# Editing a minibinder against bacterial dihydroorotate dehydrogenase

The target was a bacterial dihydroorotate dehydrogenase, an enzyme of pyrimidine synthesis: MTDQQVDLSIDLMGLHLKNPVMTASGTCGSGVELLPYMDVSSLGAIVGKGTTLNNKKGNPPGRLMQTSGGLLNCIGLQNQGVDYFLANILPEVGKLDTHFFANISGNTVEEYGILAEKLDVEGISGLEVNISCPNVKSGGLAFGTIPEDARAVTEEVKKHTSKKVLVKLSPNVTDITAIAQAVEDGGADGISLINTLLGMAIDSETMKASLSNTFGGLSGPAVKPVGLRMVYQVYQKVSIPIVGLGGIMNAKDAIEYMLAGATAIQLGTANLVNPAVGLEVIDGIERYMKQKNIKDIKSLVGKAHR

The starting design was a 77-residue minibinder: DEERRRLAREEAERIFRENGIDESLLEDHLRDVESLFRFAARVLGEPEEAAAARRPEFVRFLARVLLINLGLSSASV

Backbone model:
């Protein structure tokens, strides 16, 4: 119970971050949209909205549904394409004094390579590779459900960029550790997990699916135990750093992910409840460390394994 | 509860007009906003009748979240 200085800084994939708190792709746009509500430069990093090679309209309205423990979405990767991002979004994001990760999605291995090359520019610290996308060559199965497909995308991105490569894993697989090992073997600098759980809602009054696209991604507090278990297992199987996400709503949740093995954490759905949640989580971690007489946050990483 | 929905509609209509969004999509977007209200209220430990929707600053926040998550505008987000 002393008022002492603590070190929240981390080394993630060779990048120095002020603290372990990041935004997740998909809830905060490019990050600049949070500026009316908080000092975004205080975050350890930002992960931008998913970016595809060409403009993508996304799914029709009827894209959000509250559940008992979370939020279903089928937004559908709406974005204006990588050329628009480079010309119009990156200059504004580049004014923020923090790291920026571009999140990329493709439908072929080649598209990921093209994206990686186009985004190998100043202002981007790394690429977060979304492998939840359907692979045309595998009959529409997501890249991230087949170890060889996950490795191939990772290799292609790594070959075409000098930036750090963070591969985002889907939980919708039989063995998440097999996918994690495949992307490590493919040259990933780090792994983020978990992306959303595939789910649906049905309205008994209309007798129809509640989402316009039938299925959606489940996020929110209910997914935290799933994400914690998967981070815990992946930590035991890979040597590259882990970024944890899924159901993190407060500092306690963030700390739990770090104890499970995450070096950093991302806030997604929590931003939809409280746009300043990033600052609150940073502050809560600091208070926790002071209360526990922990001087260096890095000592938390993987502590639950011992 | 009727007041919360009225405030949300007024803000959504303003954002639609300011961004040139097809007004035929308004009711579907308001259903998405309602889902977000219910989710936020549950996380915050508030009744689902979301008294928070009566605060103008919360309505502005939801309008921005709507733009970000729903991808409704070519304007930067």
């Amino acid at each position: 119970m002393t008022d002492q200085q603590v070190d929240l800084s981390i080394d993630l994939m060779g990048l120095h971050l002020k603290n372990p708190v990041m935004t997740a792709s998909g809830t905060c746009g490019s990050g600049v949209e949070l500026l009316p509500y908080m000092d975004v430069s205080s975050l350890g990093a930002i992960v931008g909205k998913g970016t595809t090679l060409n403009n993508k309209k996304g799914n029709p309205p009827g894209r959000l549904m509250q559940t008992s423990g979370g939020l279903l979405n089928c937004i559908g990767l709406q974005n204006q394409g990588v050329d628009y991002f480079l010309a119009n979004i990156l200059p504004e994001v580049g004014k923020l004094d923090t790291h920026f990760f571009a999140n990329i999605s493709g439908n072929t291995v080649e598209e990921y390579g093209i994206l990686a090359e186009k985004l190998d520019v100043e202002g981007i610290s790394g690429l977060e590779v979304n492998i939840s996308c359907p692979n045309v060559k595998s009959g529409g199965l997501a890249f991230g459900t087949i170890p060889e497909d996950a490795r191939a995308v990772t290799e292609e991105v790594k070959k075409h960029t000098s930036k750090k490569v963070l591969v985002k894993l889907s939980p919708n697989v039989t063995d998440i550790t097999a996918i994690a090992q495949a992307v490590e073997d493919g040259g990933a600098d780090g792994i983020s997990l978990i992306n959303t759980l595939l789910g649906m809602a049905i309205d008994s009054e209309t007798m129809k699916a509640s989402l316009s696209n039938t299925f959606g991604g489940l996020s929110g507090p209910a997914v935290k135990p799933v994400g914690l278990r998967m981070v815990y297992q992946v930590y035991q199987k890979v040597s590259i750093p882990i970024v944890g996400l899924g159901g993190i709503m407060n500092a306690k949740d963030a700390i739990e992910y770090m104890l499970a093995g995450a070096t950093a954490i991302q806030l997604g759905t929590a931003n939809l409840v409280n746009p300043a949640v990033g600052l609150e989580v940073i502050d809560g971690i600091e208070r926790y460390m002071k209360q526990k007489n922990i001087k260096d946050i890095k000592s938390l990483v993987g502590k639950a394994h011992r | 509860d009727e007041e919360r929905r009225r405030l949300a509609r007024e803000e959504a209509e303003r954002i639609f007009r300011e961004n040139g969004i097809d007004e035929s999509l308004l009711e579907d977007h308001l259903r998405d906003v309602e889902s977000l209200f219910r989710f936020a209220a549950r996380v915050l430990g508030e009744p689902e009748e979301a008294a928070a929707a009566r605060r103008p600053e919360f309505v502005r926040f939801l309008a921005r979240v709507l733009l970000i998550n729903l991808g409704l505008s070519s304007a930067s987000v």

The binder's second helix lay along the target's Pro61 to Ser68, a stretch of loop and strand, and reached a largely nonpolar patch around Leu71, Pro221 and Val273. Its third helix and the following loop faced target residues including Glu33, Tyr37 and Leu272. All structures and effects on binding described here were computed, not measured. Each mutant was made from the best design so far and compared with it.

1. The first mutant combined D28G and F61Y. Binder Asp28 had rested against target Pro61, and binder Phe61 against target Tyr37, Val273 and Pro275. Predicted affinity rose, and both edits were kept. Gly28 only grazed the target, while Tyr61 met target Leu34, Tyr37 and Pro275 and hydrogen-bonded to the Asn271 backbone. That bond may have helped, as may removing a charge beside proline, but neither edit was tested alone.

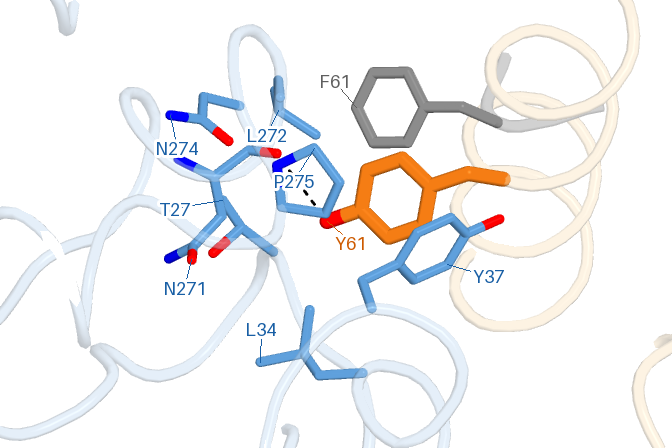
F61Y near target Leu34, Tyr37, Asn271 and Pro275, with the old side chain gray, the new one orange and the target's residues blue. These views use one predicted model apiece and draw its polar contacts as dashes; only those that persist from model to model count as bonds in the text.

2. F39A and Y61I replaced two aromatic rings. Binder Phe39 had spanned target Gln66, Gly70, Leu71, Pro221, Thr269 and Val273, while Tyr61 held its bond to target Asn271. The mutant was predicted to bind more weakly. Ala39 reached only target Gln66 and Leu71, and Ile61 only Tyr37 and Pro275. Lost nonpolar contact was the likely cost, though either edit could have been responsible.

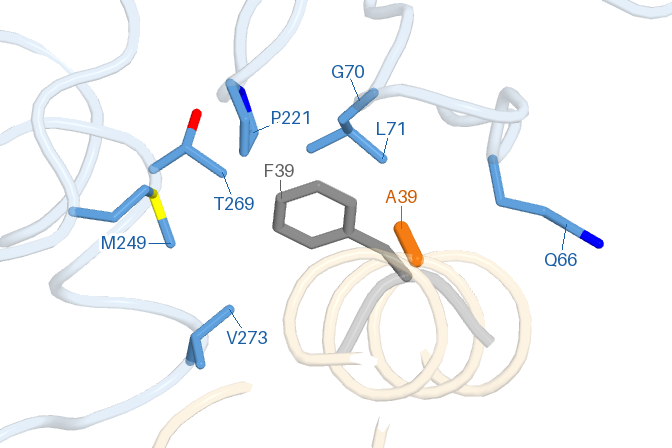
F39A among target Gln66, Leu71, Pro221 and Val273.

3. S73N and A75H altered the binder's tail, where Ser73 had no lasting contact and Ala75 brushed target Tyr84. Predicted affinity was essentially unchanged, and the edits were dropped. Asn73 found no partner, and His75 merely skimmed target Glu33 and Ile89. These positions were probably too peripheral to matter much.

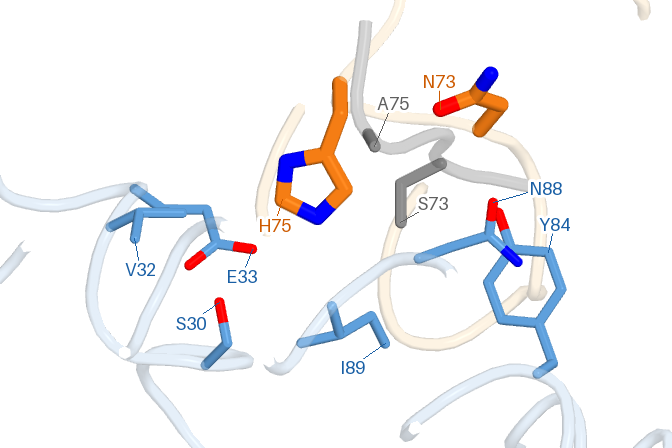
S73N and A75H with target Glu33, Tyr84 and Ile89.

4. H29N and D32S came next. Binder His29 had leaned on target Pro61, and Asp32 had hydrogen-bonded to the backbone of target Gly62, Arg63 and Leu64. The pair was predicted to destabilize the complex. Both replacements made only faint contact, and binder Ser35 lost its bond to target Leu64. A carboxylate can gather several backbone NH groups, which serine probably could not match, although shrinking residue 29 may also have hurt.

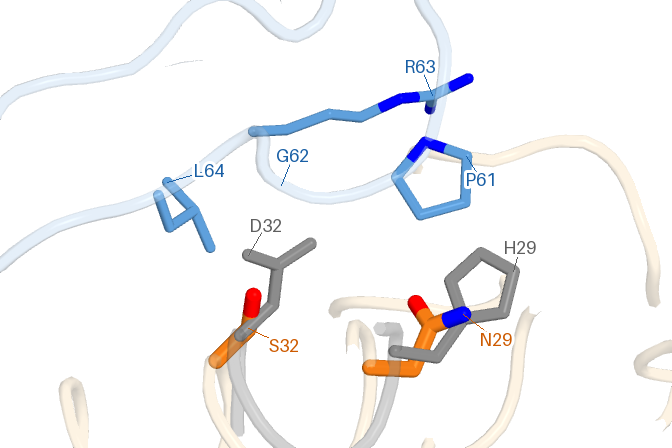
H29N and D32S beside target Pro61, Gly62, Arg63 and Leu64.

5. F39V was paired with I68R. Binder Phe39 had filled the patch around target Pro221, and Ile68 had touched target Glu33. Predicted affinity fell. The binder shifted, and although Arg68 formed a salt bridge with Glu33, Val39 could not reach target Gly70, Pro221 or Thr269. As with alanine, a smaller side chain at 39 seemed a poor substitute for the ring.

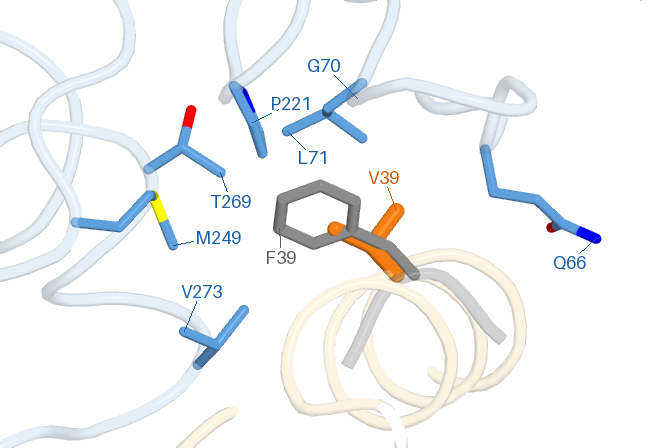
F39V among target Gln66, Leu71, Pro221 and Val273.

6. R42S and Y61N changed binder residues that had hydrogen-bonded to the target backbone, Arg42 at Ser68 and Tyr61 at Asn271. Predicted affinity held about level, so neither edit was adopted. Both bonds disappeared, leaving Ser42 just within reach of target Gln66 and Asn61 against target Tyr37. Unless the edits offset each other, neither bond was essential, which cautions against crediting tyrosine for the first mutant's gain.

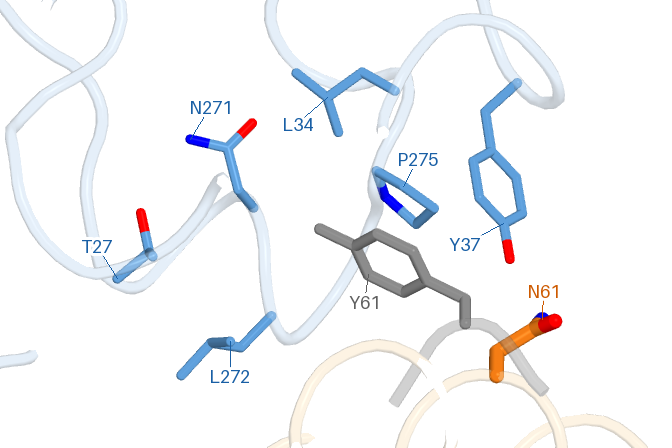
Y61N near target Leu34, Tyr37, Asn271 and Pro275.

7. S35Y and V43A enlarged one binder side chain and trimmed another. Ser35 had bonded to the target's Leu64 backbone, and Val43 had touched target Pro221, Met249 and Val273. Weaker binding was predicted. Tyr35 lay against target Met65 without the bond, and Ala43 retained only Val273. Either the missing bond or the thinner nonpolar contact could explain the result.

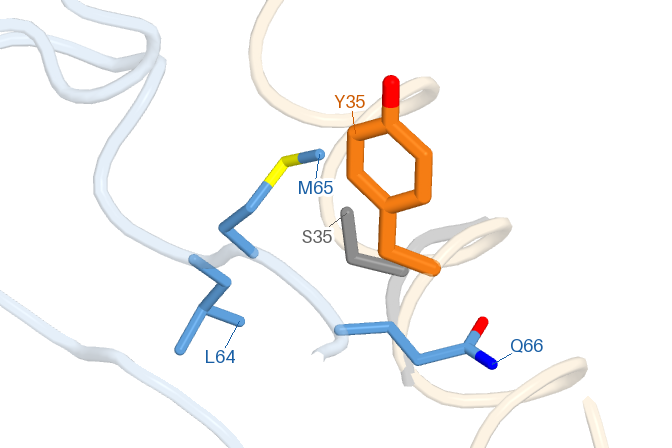
S35Y beside target Leu64, Met65 and Gln66.

8. R38N arrived with L66Y. Binder Arg38 had contacted target Gln66, while binder Leu66 had scarcely reached target Arg63 and Leu64. This mutant was predicted to bind more tightly and became the best design so far. Asn38 preserved the glutamine contact, and Tyr66 settled against target Leu64. The larger ring plausibly filled spare room, but its share of the gain was not isolated.

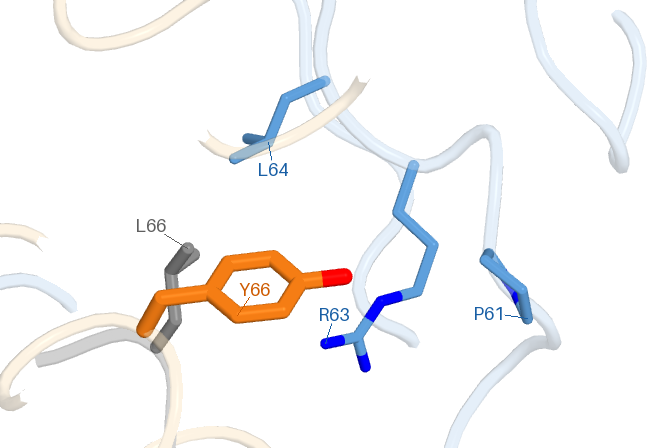
L66Y near target Pro61, Arg63 and Leu64.

9. F58Y and N69E followed. Binder Phe58 had sat against target Val273, and Asn69 had made glancing contacts, including target Lys49 and Ile75. Predicted affinity fell. The binder moved, with Tyr58 hydrogen-bonding to the Val273 backbone and Glu69 lying against Ile75. Placing a hydroxyl and a charge beside nonpolar side chains may have cost more than the new bond returned.

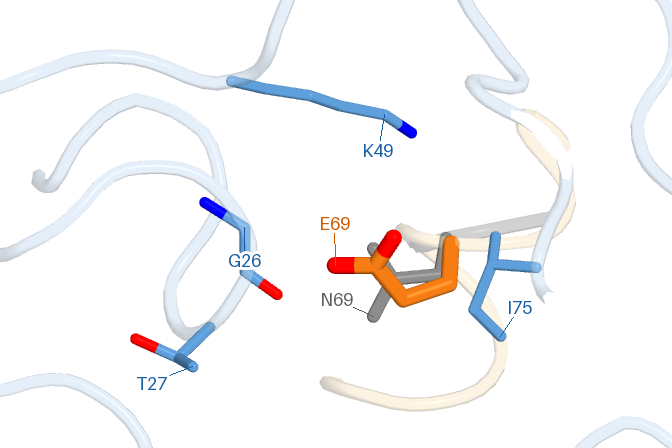
N69E with target Gly26, Thr27, Lys49 and Ile75.

10. A40F and F58Q changed two binder residues that both touched target Val273. Together they were predicted to destabilize the complex. Phe40 reached target Leu272 as well as Val273, but the binder repositioned, Gln58 had no stable partner, and Phe39 lost Val273. Crowding at 40, loss of the ring at 58, or both may have been to blame.

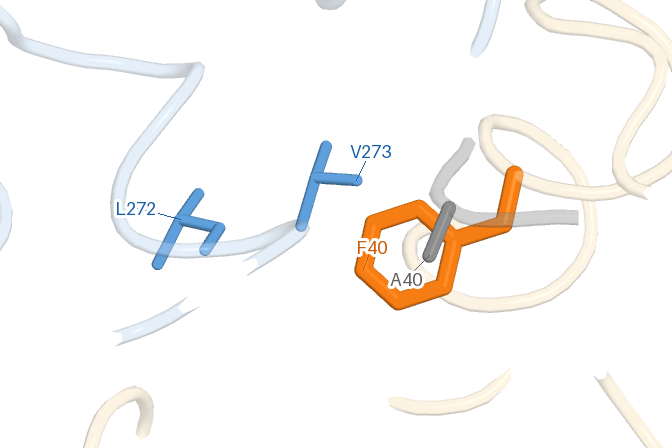
A40F beside target Leu272 and Val273.

11. H29F was a single edit to the binder histidine resting on target Pro61. Predicted affinity rose sharply, and the edit was carried forward. Phe29 stayed on Pro61 while the binder resettled, bringing its Gly28 into a backbone-to-backbone hydrogen bond with target Gly62 and its Leu36 against target Leu272. Proline stacks well on aromatic faces, and the more hydrophobic phenyl ring probably suited it better than histidine did.

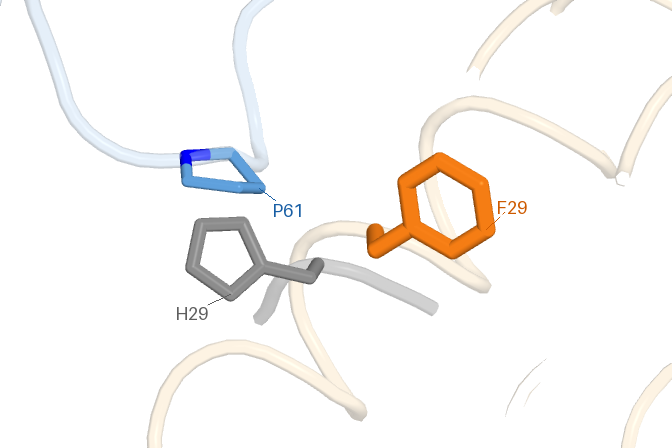
H29F beside target Pro61.

12. L25E replaced a binder leucine that also lay against target Pro61. The mutant was predicted to bind far more weakly. Glu25 still touched the proline, but contacts slipped elsewhere, including binder Val65 with target Cys28 and Glu33. Proline offers a carboxylate no hydrogen bond, so the charge probably paid for shedding water and got little back.

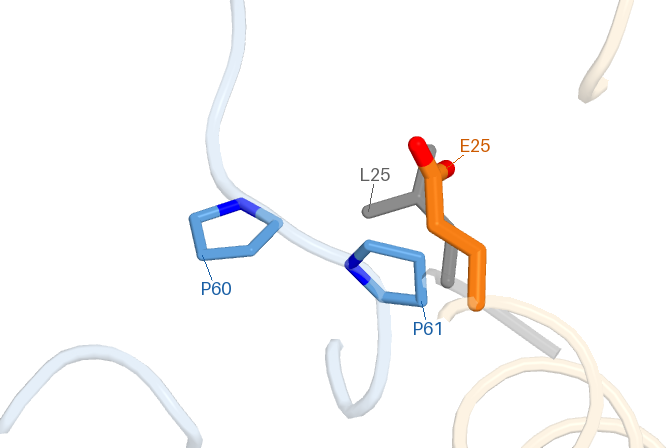
L25E beside target Pro60 and Pro61.

13. S35A was combined with N69E. Binder Ser35 had bonded to the target's Leu64 backbone, and Asn69 by now bonded to target Glu33. Predicted affinity dropped. Ala35 remained against target Leu64 and Met65 but had no hydroxyl to offer, while Glu69 switched to a salt bridge with target Lys49. The bridge apparently did not make up for the lost bonds.

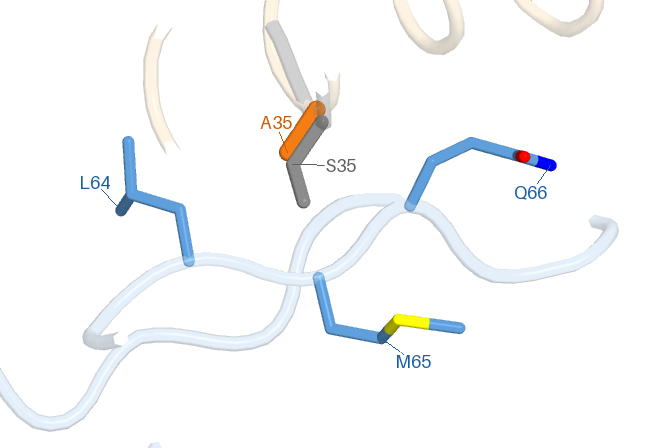
S35A beside target Leu64, Met65 and Gln66.

14. V65L added one carbon to a binder side chain nestled against target Cys28 and Glu33. Predicted affinity fell steeply. Leu65 kept those neighbors, but binder Tyr61 and Tyr66 lost the backbone bonds they had by then formed with target Thr27 and Gly26, respectively. The longer side chain probably wedged the third helix away from this target loop.

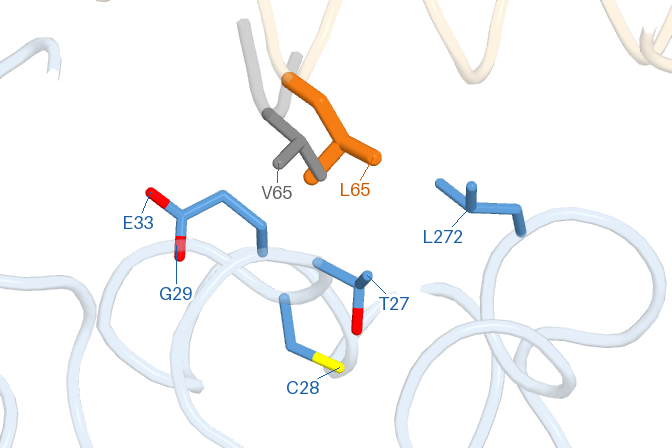
V65L among target Thr27, Cys28, Gly29, Glu33 and Leu272.

15. S35T and L36T changed neighboring binder residues: Ser35, bonded to target Leu64, and Leu36, in contact with target Leu272. The edits were predicted to destabilize the complex. Thr35 preserved the backbone bond and also reached target Gln66, whereas Thr36 hardly met the target. Losing leucine's nonpolar reach seemed the likelier cause, though the edits were not separated.

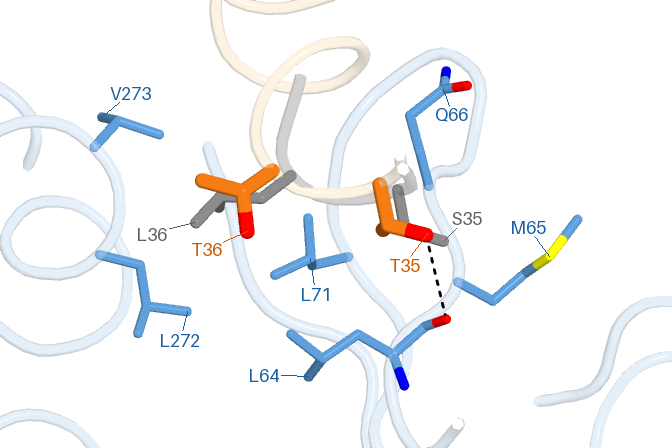
S35T and L36T with target Leu64, Met65, Gln66 and Leu272.

16. F58H swapped the binder ring that rested on target Val273. Much weaker binding was predicted. His58 made no persistent contact, the binder shifted, and its Gly28 lost the bond to target Gly62. Along with the mutants carrying tyrosine and glutamine here, this suggested that a fully nonpolar side chain at 58 helped seat the binder.

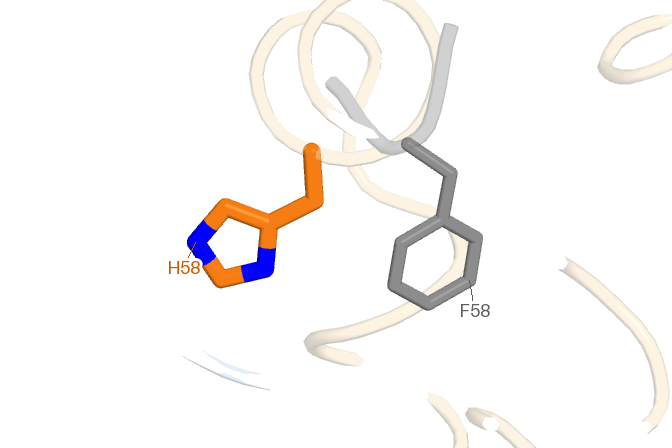
F58H, with the old binder laid onto the new pose and no target residue close enough to be drawn.

17. A40S added a hydroxyl to a binder alanine in light contact with target Val273. Predicted affinity fell. Ser40 made the same faint contact, while binder Tyr66 lost its interactions with target Gly26, Ile75 and Gln78. The local contacts did not explain this, though serine's polarity or lower helix preference may have contributed.

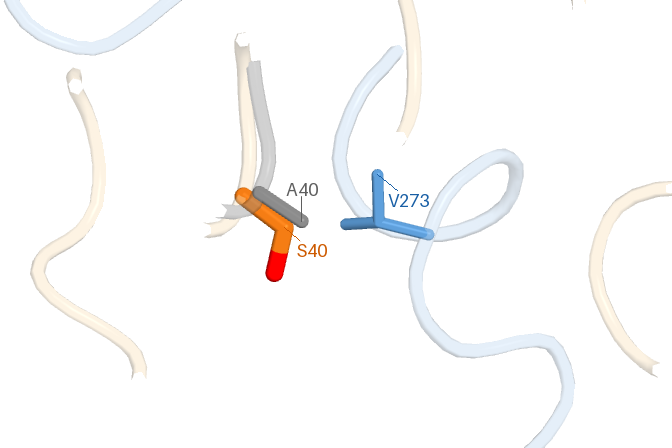
A40S beside target Val273.

The best design overall was mutant 11, which carried D28G, H29F, R38N, F61Y and L66Y and was predicted to bind far more tightly than the start: DEERRRLAREEAERIFRENGIDESLLEGFLRDVESLFNFAARVLGEPEEAAAARRPEFVRYLARVYLINLGLSSASV

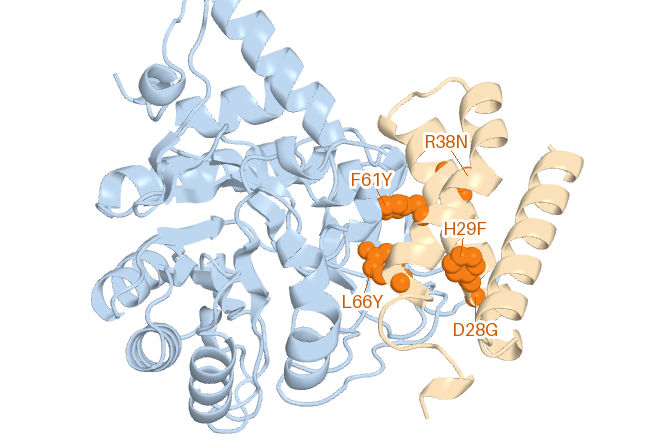
The final complex, with the target pale blue, the binder pale orange and the side chains that differ from the start as orange spheres.

For this target, the predictions favored nonpolar cover for Pro61, supplied by binder Leu25 and Phe29, next to polar groups that bonded to the target backbone from Gly62 to Leu64, supplied by Asp32 and Ser35. Across target Pro221, Leu272 and Val273, they favored a hydrophobic binder face of Leu36, Phe39, Val43 and Phe58. Near target Gly26 to Glu33, they favored a compact Val65, with Tyr61 and Tyr66 reaching the target backbone, although Tyr61 had earlier seemed replaceable. The evidence was clearest at binder positions 25, 29, 40, 58 and 65, each edited alone.

The predictions argued against a negative charge at binder position 25, extra length at 65, and added polarity at 40 or 58. Paired edits also cast doubt on shrinking 32, 36, 39 or 43 and on glutamate at 69. A new salt bridge or hydrogen bond did not by itself ensure a rise in predicted affinity, especially when existing contacts were lost alongside it.